Designing a nanobody against linear gramicidin synthase subunit B

The target is linear gramicidin synthase subunit B from Actinomycetes, possibly a single domain of it: MIRGPAWFRRRRLERELTEVWCAVLRRERIGRTDRFADLGGDSIAAVRIVNALADRLGTDLSVRVLLETQTVAGMAERVLAPGDGEAGP

The starting binder is a nanobody of 124 residues: QVQLVESGGGSVQAGGSLRLSCAASGSISEDYSMAWFRQAPGKGREGVAVINYVPKVADAVKGRFTISQDNAKNTLYLQMNSLKPEDTAMYYCAAKEGPSYWKYLYQADNLDYWGQGTQVTVSS

Structure prediction before any mutation:
Amino acid sequence: MIRGPAWFRRRRLERELTEVWCAVLRRERIGRTDRFADLGGDSIAAVRIVNALADRLGTDLSVRVLLETQTVAGMAERVLAPGDGEAGP
Amino acid sequence: QVQLVESGGGSVQAGGSLRLSCAASGSISEDYSMAWFRQAPGKGREGVAVINYVPKVADAVKGRFTISQDNAKNTLYLQMNSLKPEDTAMYYCAAKEGPSYWKYLYQADNLDYWGQGTQVTVSS
């Protein structure tokens, strides 16, 4: 992973993901490595999280990606992975 | 403060390609969202492409333009393919500090820092 000072986005992204997860799962706190299934996540919650992230951040993640990564940290890595999806308003 | 400097503009025939660069320098925070805007003569500034955490482009350039960045070089890029005469404009790099809904980055009033612009001219 190559990181420059001006483009450090991971910490901010994990905070935003955590906010969305907390809102959907009705938790005050979620650790970056807490597993979705252990937090009581189900398919409805997964869809709500993915849709909220698409609206807020413009991500093109699927429910499958959330279920595979299981964590805020894993999801953030998938959002920041190389590969340019471009679609906009 | 942050300074943004665009380069790579020029003249090209319709159907051609150009790659714009935007070098960022100065007191740079870790959490900038970036955007490309353009302004044709007699028109307002139009958001063309944005990158919050993921790249997005405006519908008018979808499939033709790609926004990307090189974190090691603090540089933002706009790859412009299949250029049309209506793409002729002054192109600006812009940045916003802090979080934002990605669609708000298309509104010029939401951007904090601006480059001087680089001219792109597409002849038919």

The site includes a helical stretch of the target from G4 to E16, rich in arginine and aromatic residues, and a helix end at A54 to L57 that runs into the loop G58 to D60. The nanobody faces it with its three binding loops, CDR1, CDR2 and CDR3, and some framework. Numbering is sequential along each chain, with no antibody scheme, and every substitution is in the binder.

All structures and binding effects here are computed, and none has been measured in a laboratory. Each trial modifies the best design so far and is compared with it.

Trial 1. What does P55→N do in CDR2, where the proline rests against target D84?

Prediction: It is computed to be strongly unfavorable, and no reliable binding pose emerges. Proline restricts the backbone, so the more flexible asparagine may let the loop lose its shape.

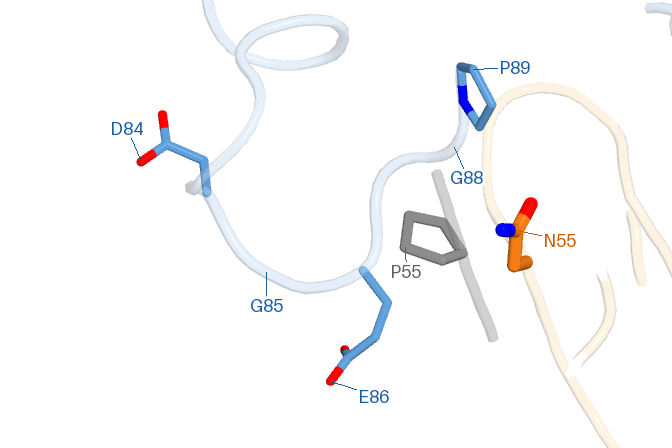
P55→N near target D84, G85 and E86, with the old side chain gray, the new one orange and target residues blue. In every panel, a dashed line is a polar contact in that particular model; the description keeps to bonds found in a majority of the models.

Trial 2. How does Y53→W fare? This CDR2 tyrosine lies against target R9, R12, L13, E16 and L57 and hydrogen bonds to E16.

Prediction: The substitution is predicted to weaken binding, leaving the pose uncertain. Tryptophan is bulkier and lacks the hydroxyl, so it probably cannot match tyrosine's combination of fit and hydrogen bonding.

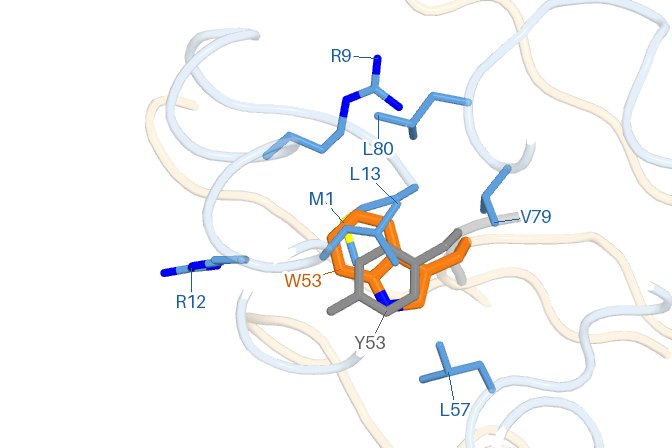
Y53→W among target R9, R12, L13 and L57.

Trial 3. What follows from D59→H, at a CDR2 position with no lasting target contact?

Prediction: Computed binding is essentially unchanged, and the starting design stays. The pose moves, but histidine finds no steady partner either.

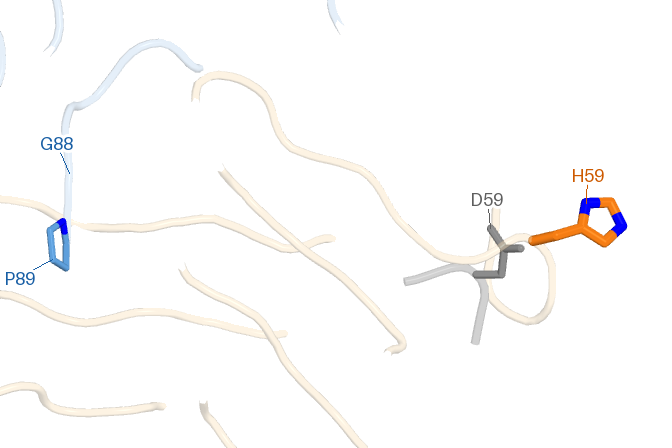
D59→H with target G88 and P89.

Trial 4. What about A58→F + Y101→D? A58 in CDR2 has no stable contact, while Y101 in CDR3 leans on target R56.

Prediction: The pair is predicted to weaken binding greatly, with no dependable pose. Aspartate might suit R56, but it removes the ring and puts negative charge near target D55. The added bulk at binder position 58 could also be responsible.

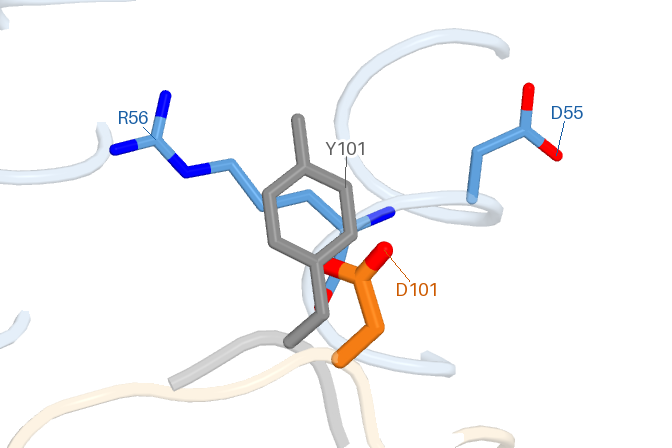
Y101→D beside target D55 and R56.

Trial 5. How does the binder respond to V54→M + P55→D + Y101→L? V54 sits against target G58 and T59, P55 against target D84, and Y101 against target R56.

Prediction: This combination is computed to be highly unfavorable, and its placement is unresolved. Losing the proline again is a plausible cause, although the three effects cannot be separated.

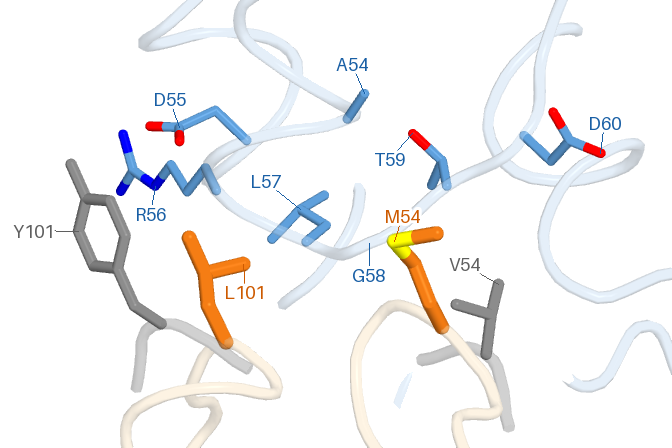
V54→M and Y101→L near target R56, G58 and T59, with the variant laid onto the earlier design's pose.

Trial 6. What is the effect of W102→L in CDR3? The tryptophan covers target L57 and G58, hydrogen bonds to the backbone of target D55, and pairs backbone to backbone with target R56.

Prediction: A large weakening of binding is predicted, without a trustworthy pose. Leucine is hydrophobic too, but it offers neither the broad ring nor a side-chain hydrogen bond donor.

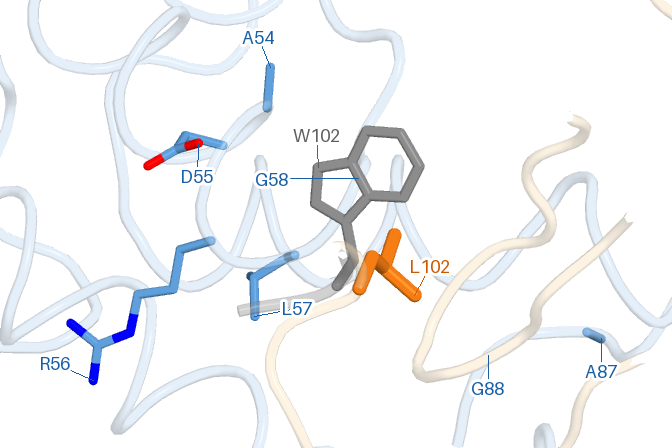
W102→L beside target D55, R56, L57 and G58.

Trial 7. What happens with E30→K + Y53→M + Y101→D? E30 in CDR1 grazes target P5, A6 and F8, Y53 nestles among target R9, R12, L13, E16 and L57, and Y101 meets target R56.

Prediction: Together they are predicted to weaken binding sharply, and no clear pose forms. Methionine cannot replace the tyrosine's hydrogen bond to target E16, but either new charge may also contribute.

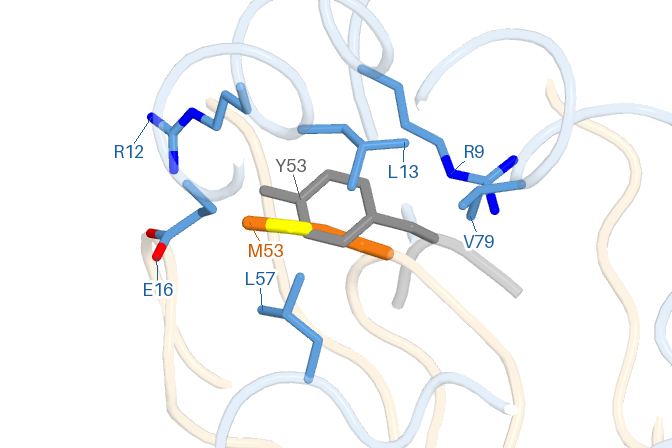
Y53→M among target R9, R12, L13, E16 and L57.

Trial 8. How does W102→H compare, replacing the tryptophan that spans target D55 to G58?

Prediction: Histidine is computed to be very unfavorable, with the pose again undetermined. It has a ring and can donate a hydrogen bond, which suggests that tryptophan's size and reach matter as well.

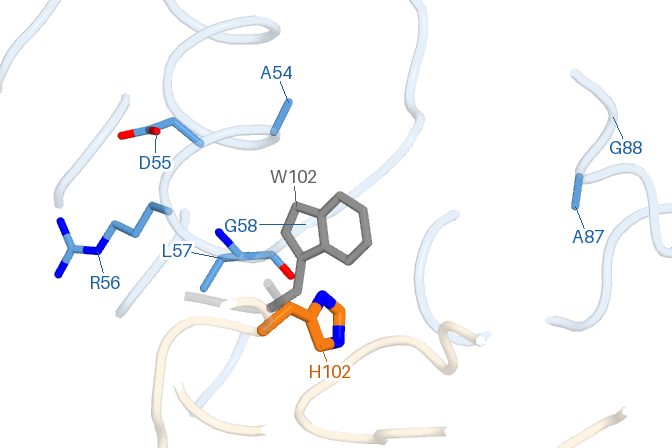
W102→H beside target D55, R56, L57 and G58.

Trial 9. What comes of N52→S + Y101→S? N52 in CDR2 makes a backbone hydrogen bond with target R9, and Y101 rests on target R56.

Prediction: The two serines are predicted to weaken binding and give no settled pose. Both shorten a side chain at the interface, so lost contact at either position could explain it.

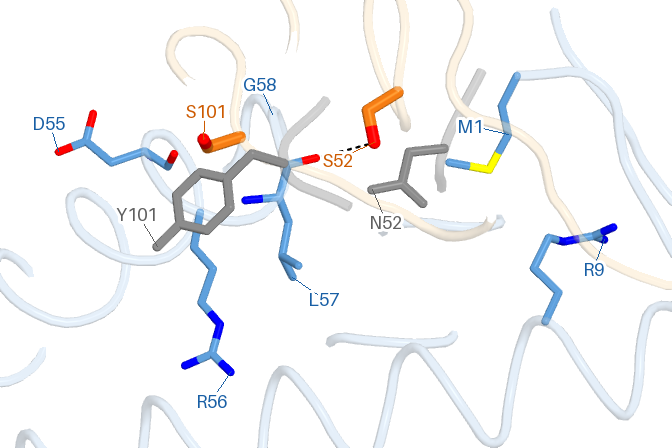
N52→S and Y101→S with target R9, D55 and R56.

Trial 10. What does Y32→P + G98→D + Y106→G do? Y32 in CDR1 brushes target A6. In CDR3, G98 brushes target R12 and Y106 has no steady contact.

Prediction: The set is computed to be strongly unfavorable, with no reliable pose. Such light contacts explain little, but adding proline and moving glycines could reshape both loops.

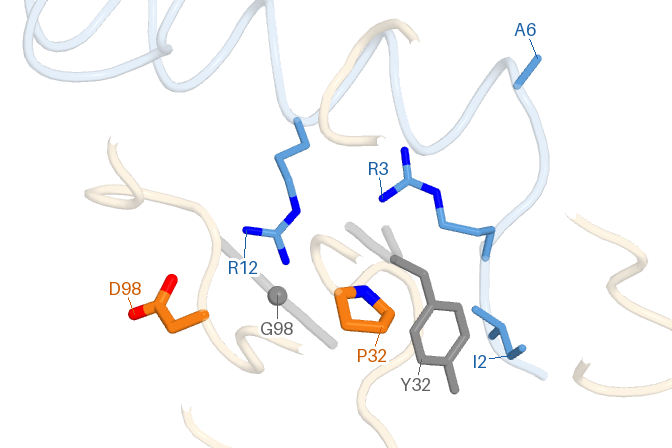
Y32→P and G98→D near target A6 and R12.

Trial 11. How does D59→M fare, given that the aspartate has no regular partner on the target?

Prediction: The computed effect is about neutral, so the starting design is kept. Methionine makes no lasting contact, the pose shifts, and binder N52 loses its backbone hydrogen bond with target R9. Position 59 appears tolerant.

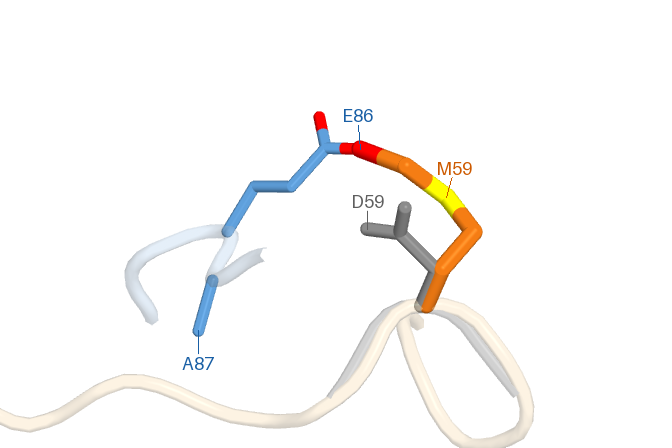
D59→M near target E86 and A87, with the old binder laid onto the new pose.

Trial 12. What is the effect of Y106→R, at a CDR3 tyrosine that does not steadily touch the target?

Prediction: Arginine is predicted to weaken binding severely, leaving no convincing pose. Target contacts do not explain this. The ring may support CDR3 from within the nanobody.

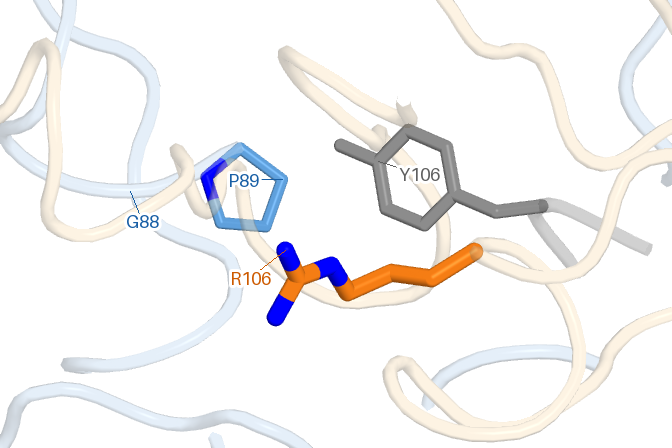
Y106→R with target G88 and P89.

Trial 13. What follows from E30→D + Y101→R + Y106→F? E30 lightly touches target P5, A6 and F8, Y101 lies on target R56, and Y106 has no steady partner.

Prediction: The combination is predicted to strengthen binding and becomes the best design so far. In a shifted pose, D30 settles against target F8, while R101 keeps the contact with target R56 and adds a salt bridge to target D55. F106 stays off the target but retains a ring. Arginine's long, positive side chain plausibly suits this helix end, though no substitution can be credited alone.

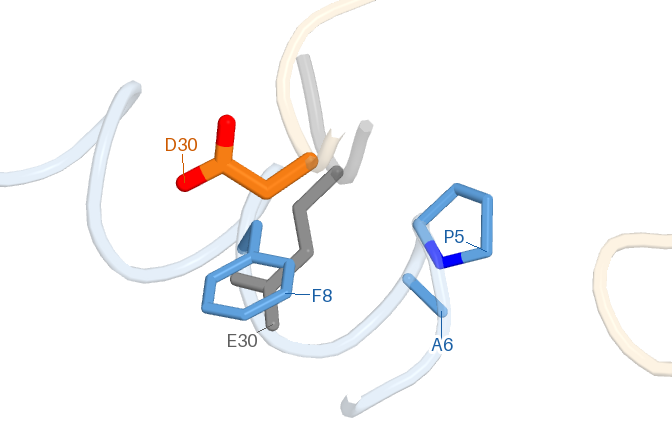
E30→D beside target P5, A6 and F8.

Trial 14. What about Y32→Q + V57→A + R101→S? Y32 now grazes target R12, V57 in CDR2 has no stable contact, and R101 engages target D55 and R56.

Prediction: These are computed to be unfavorable and are dropped. Q32 and A57 make no steady contact, and S101 only skims target R56. The lost salt bridge is a likely cause, though it is not isolated.

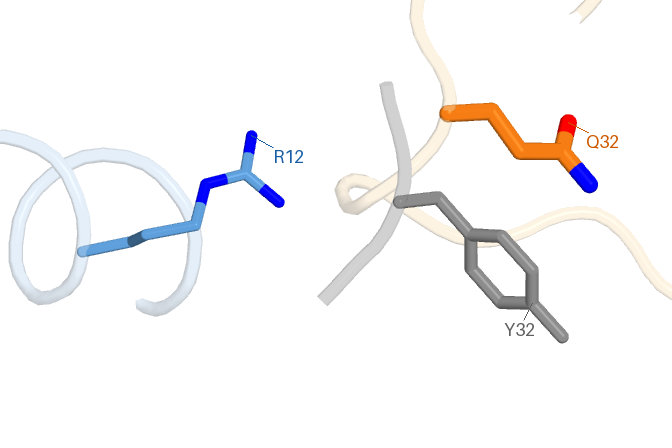
Y32→Q near target R12.

Trial 15. How does the binder respond to D30→V + K56→E? D30 lies against target F8. K56 in CDR2 rests on target G58, hydrogen bonds to its backbone and forms a salt bridge with target D60.

Prediction: Binding is predicted to weaken greatly, with no dependable pose. Glutamate would face a like charge at target D60, and valine removes a polar group near the arginine-rich helix. Either could be costly.

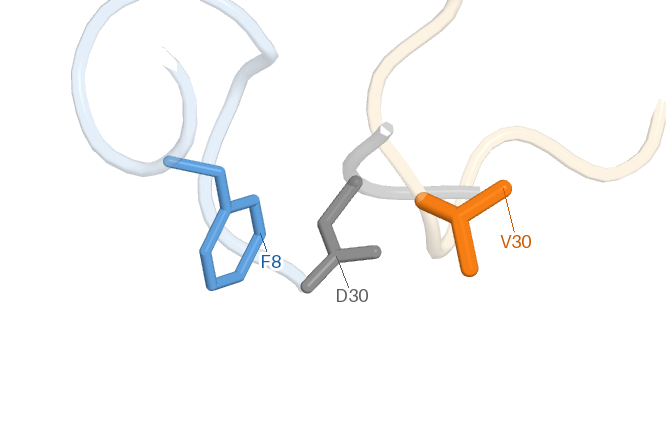
D30→V beside target F8, with the variant laid onto the earlier design's pose.

Trial 16. What does S33→P do in CDR1, where the serine makes only glancing contact with target R12?

Prediction: Proline is computed to be favorable and is carried forward. The pose shifts, and P33 presses against target R12. Its ring may both add contact surface and steady the loop.

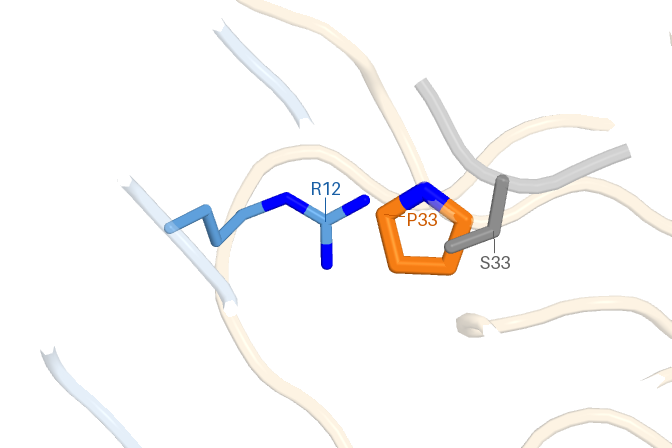
S33→P beside target R12.

Trial 17. What happens with D31→K + L111→M? D31 in CDR1 lies against target R9, forms salt bridges with target R9 and R12, and has a backbone hydrogen bond with R12. L111 in CDR3 has no steady contact.

Prediction: The pair is predicted to strengthen binding, giving a new best design so far. K31 gives up the salt bridges, keeps the backbone bond and lies against target F8, while M111 stays off the target. Binder N71 loses a hydrogen bond to target R9, but binder D30 gains contact with target A6 and hydrogen bonds to the backbone of target W7 and F8. Backbone NH groups at the start of a helix suit aspartate, so this arrangement may outweigh the losses.

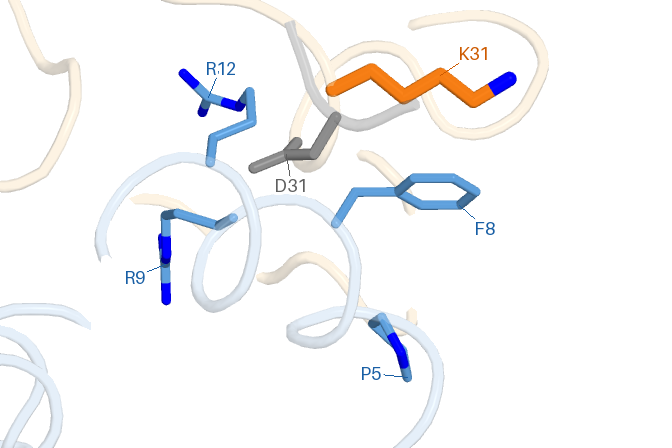
D31→K among target P5, F8, R9 and R12.

Trial 18. What comes of K31→D + W102→E? K31 contacts target F8 and R12. W102 covers target L57 and G58 and hydrogen bonds to the backbone of target A54 and R56.

Prediction: This is computed to be highly unfavorable, and the pose is unresolved. Glutamate can neither supply the ring nor donate a side-chain hydrogen bond, although position 31 may share the blame.

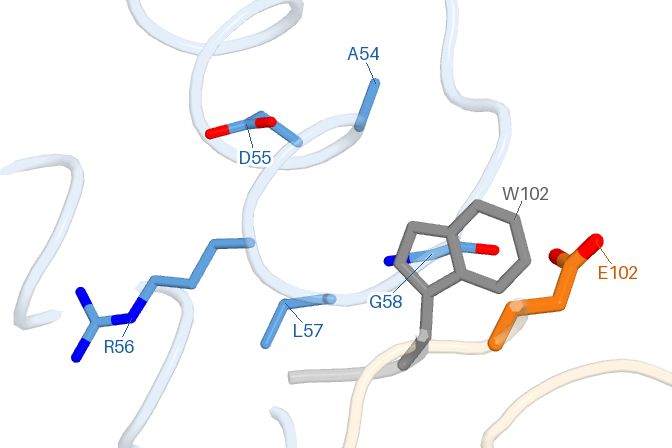
W102→E beside target A54, D55, R56, L57 and G58.

Trial 19. How does K31→D fare alone, replacing the lysine that lies on target F8 and makes a backbone bond with target R12?

Prediction: It is predicted to weaken binding, so lysine stays. D31 keeps the backbone bond but loses F8, and the salt bridges do not return. Binder D30 also loses its hold on target A6, W7 and F8. Since M111 is still present, this isolates a benefit from lysine, probably in part through positioning its neighbor. The larger loss in trial 18 points to an added cost from W102→E.

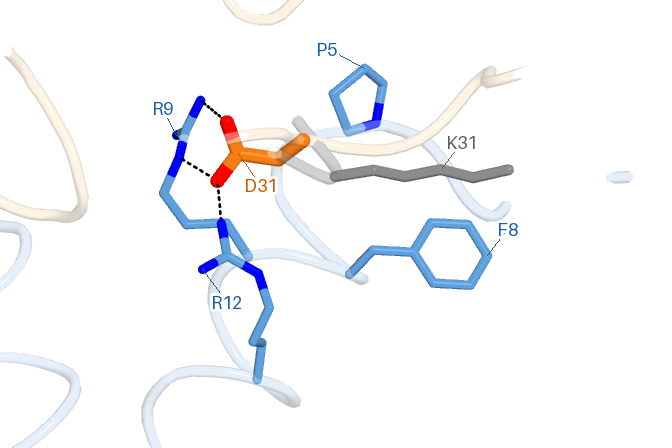
K31→D among target P5, F8, R9 and R12.

The best design overall comes from trial 17 and carries E30→D + D31→K + S33→P + Y101→R + Y106→F + L111→M. It is predicted to bind far more strongly than the start, with moderate confidence in the modelled interface.

Its sequence is: QVQLVESGGGSVQAGGSLRLSCAASGSISDKYPMAWFRQAPGKGREGVAVINYVPKVADAVKGRFTISQDNAKNTLYLQMNSLKPEDTAMYYCAAKEGPSRWKYLFQADNMDYWGQGTQVTVSS

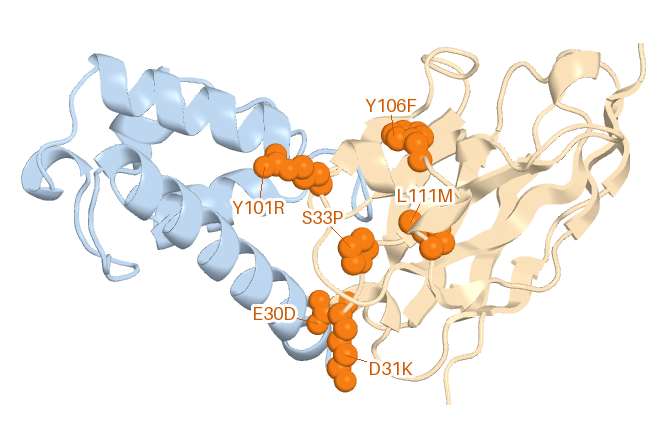
The final complex, with the target pale blue, the binder pale orange and side chains that differ from the start as orange spheres.

Along the target's arginine-rich helix, the predictions favor binder D30 hydrogen bonding to the backbone of target W7, F8 and R9, with K31 beside it lying on target F8. They also favor proline at binder position 33, though its contact with target R12 is not prominent in the final model. Binder Y53 supplies a ring against target L13 and L57 and hydrogen bonds to target R12 and E16.

At the other helix end and its loop, the predictions favor tryptophan at binder position 102, covering target L57 and G58 and bonding to the nearby backbone. Long, positive side chains flank it, with binder R101 reaching target D55 and binder K56 reaching target D60, although neither was tested alone.

The predictions argue against replacing binder P55, Y53 or W102, against an acid at binder position 31, and tentatively against acids at 56 and 101. They favor keeping an aromatic ring at binder position 106, even without target contact. Counting charges is a poor guide here, since placement against the target's backbone and rings appears to matter more than pairing an acid with every arginine.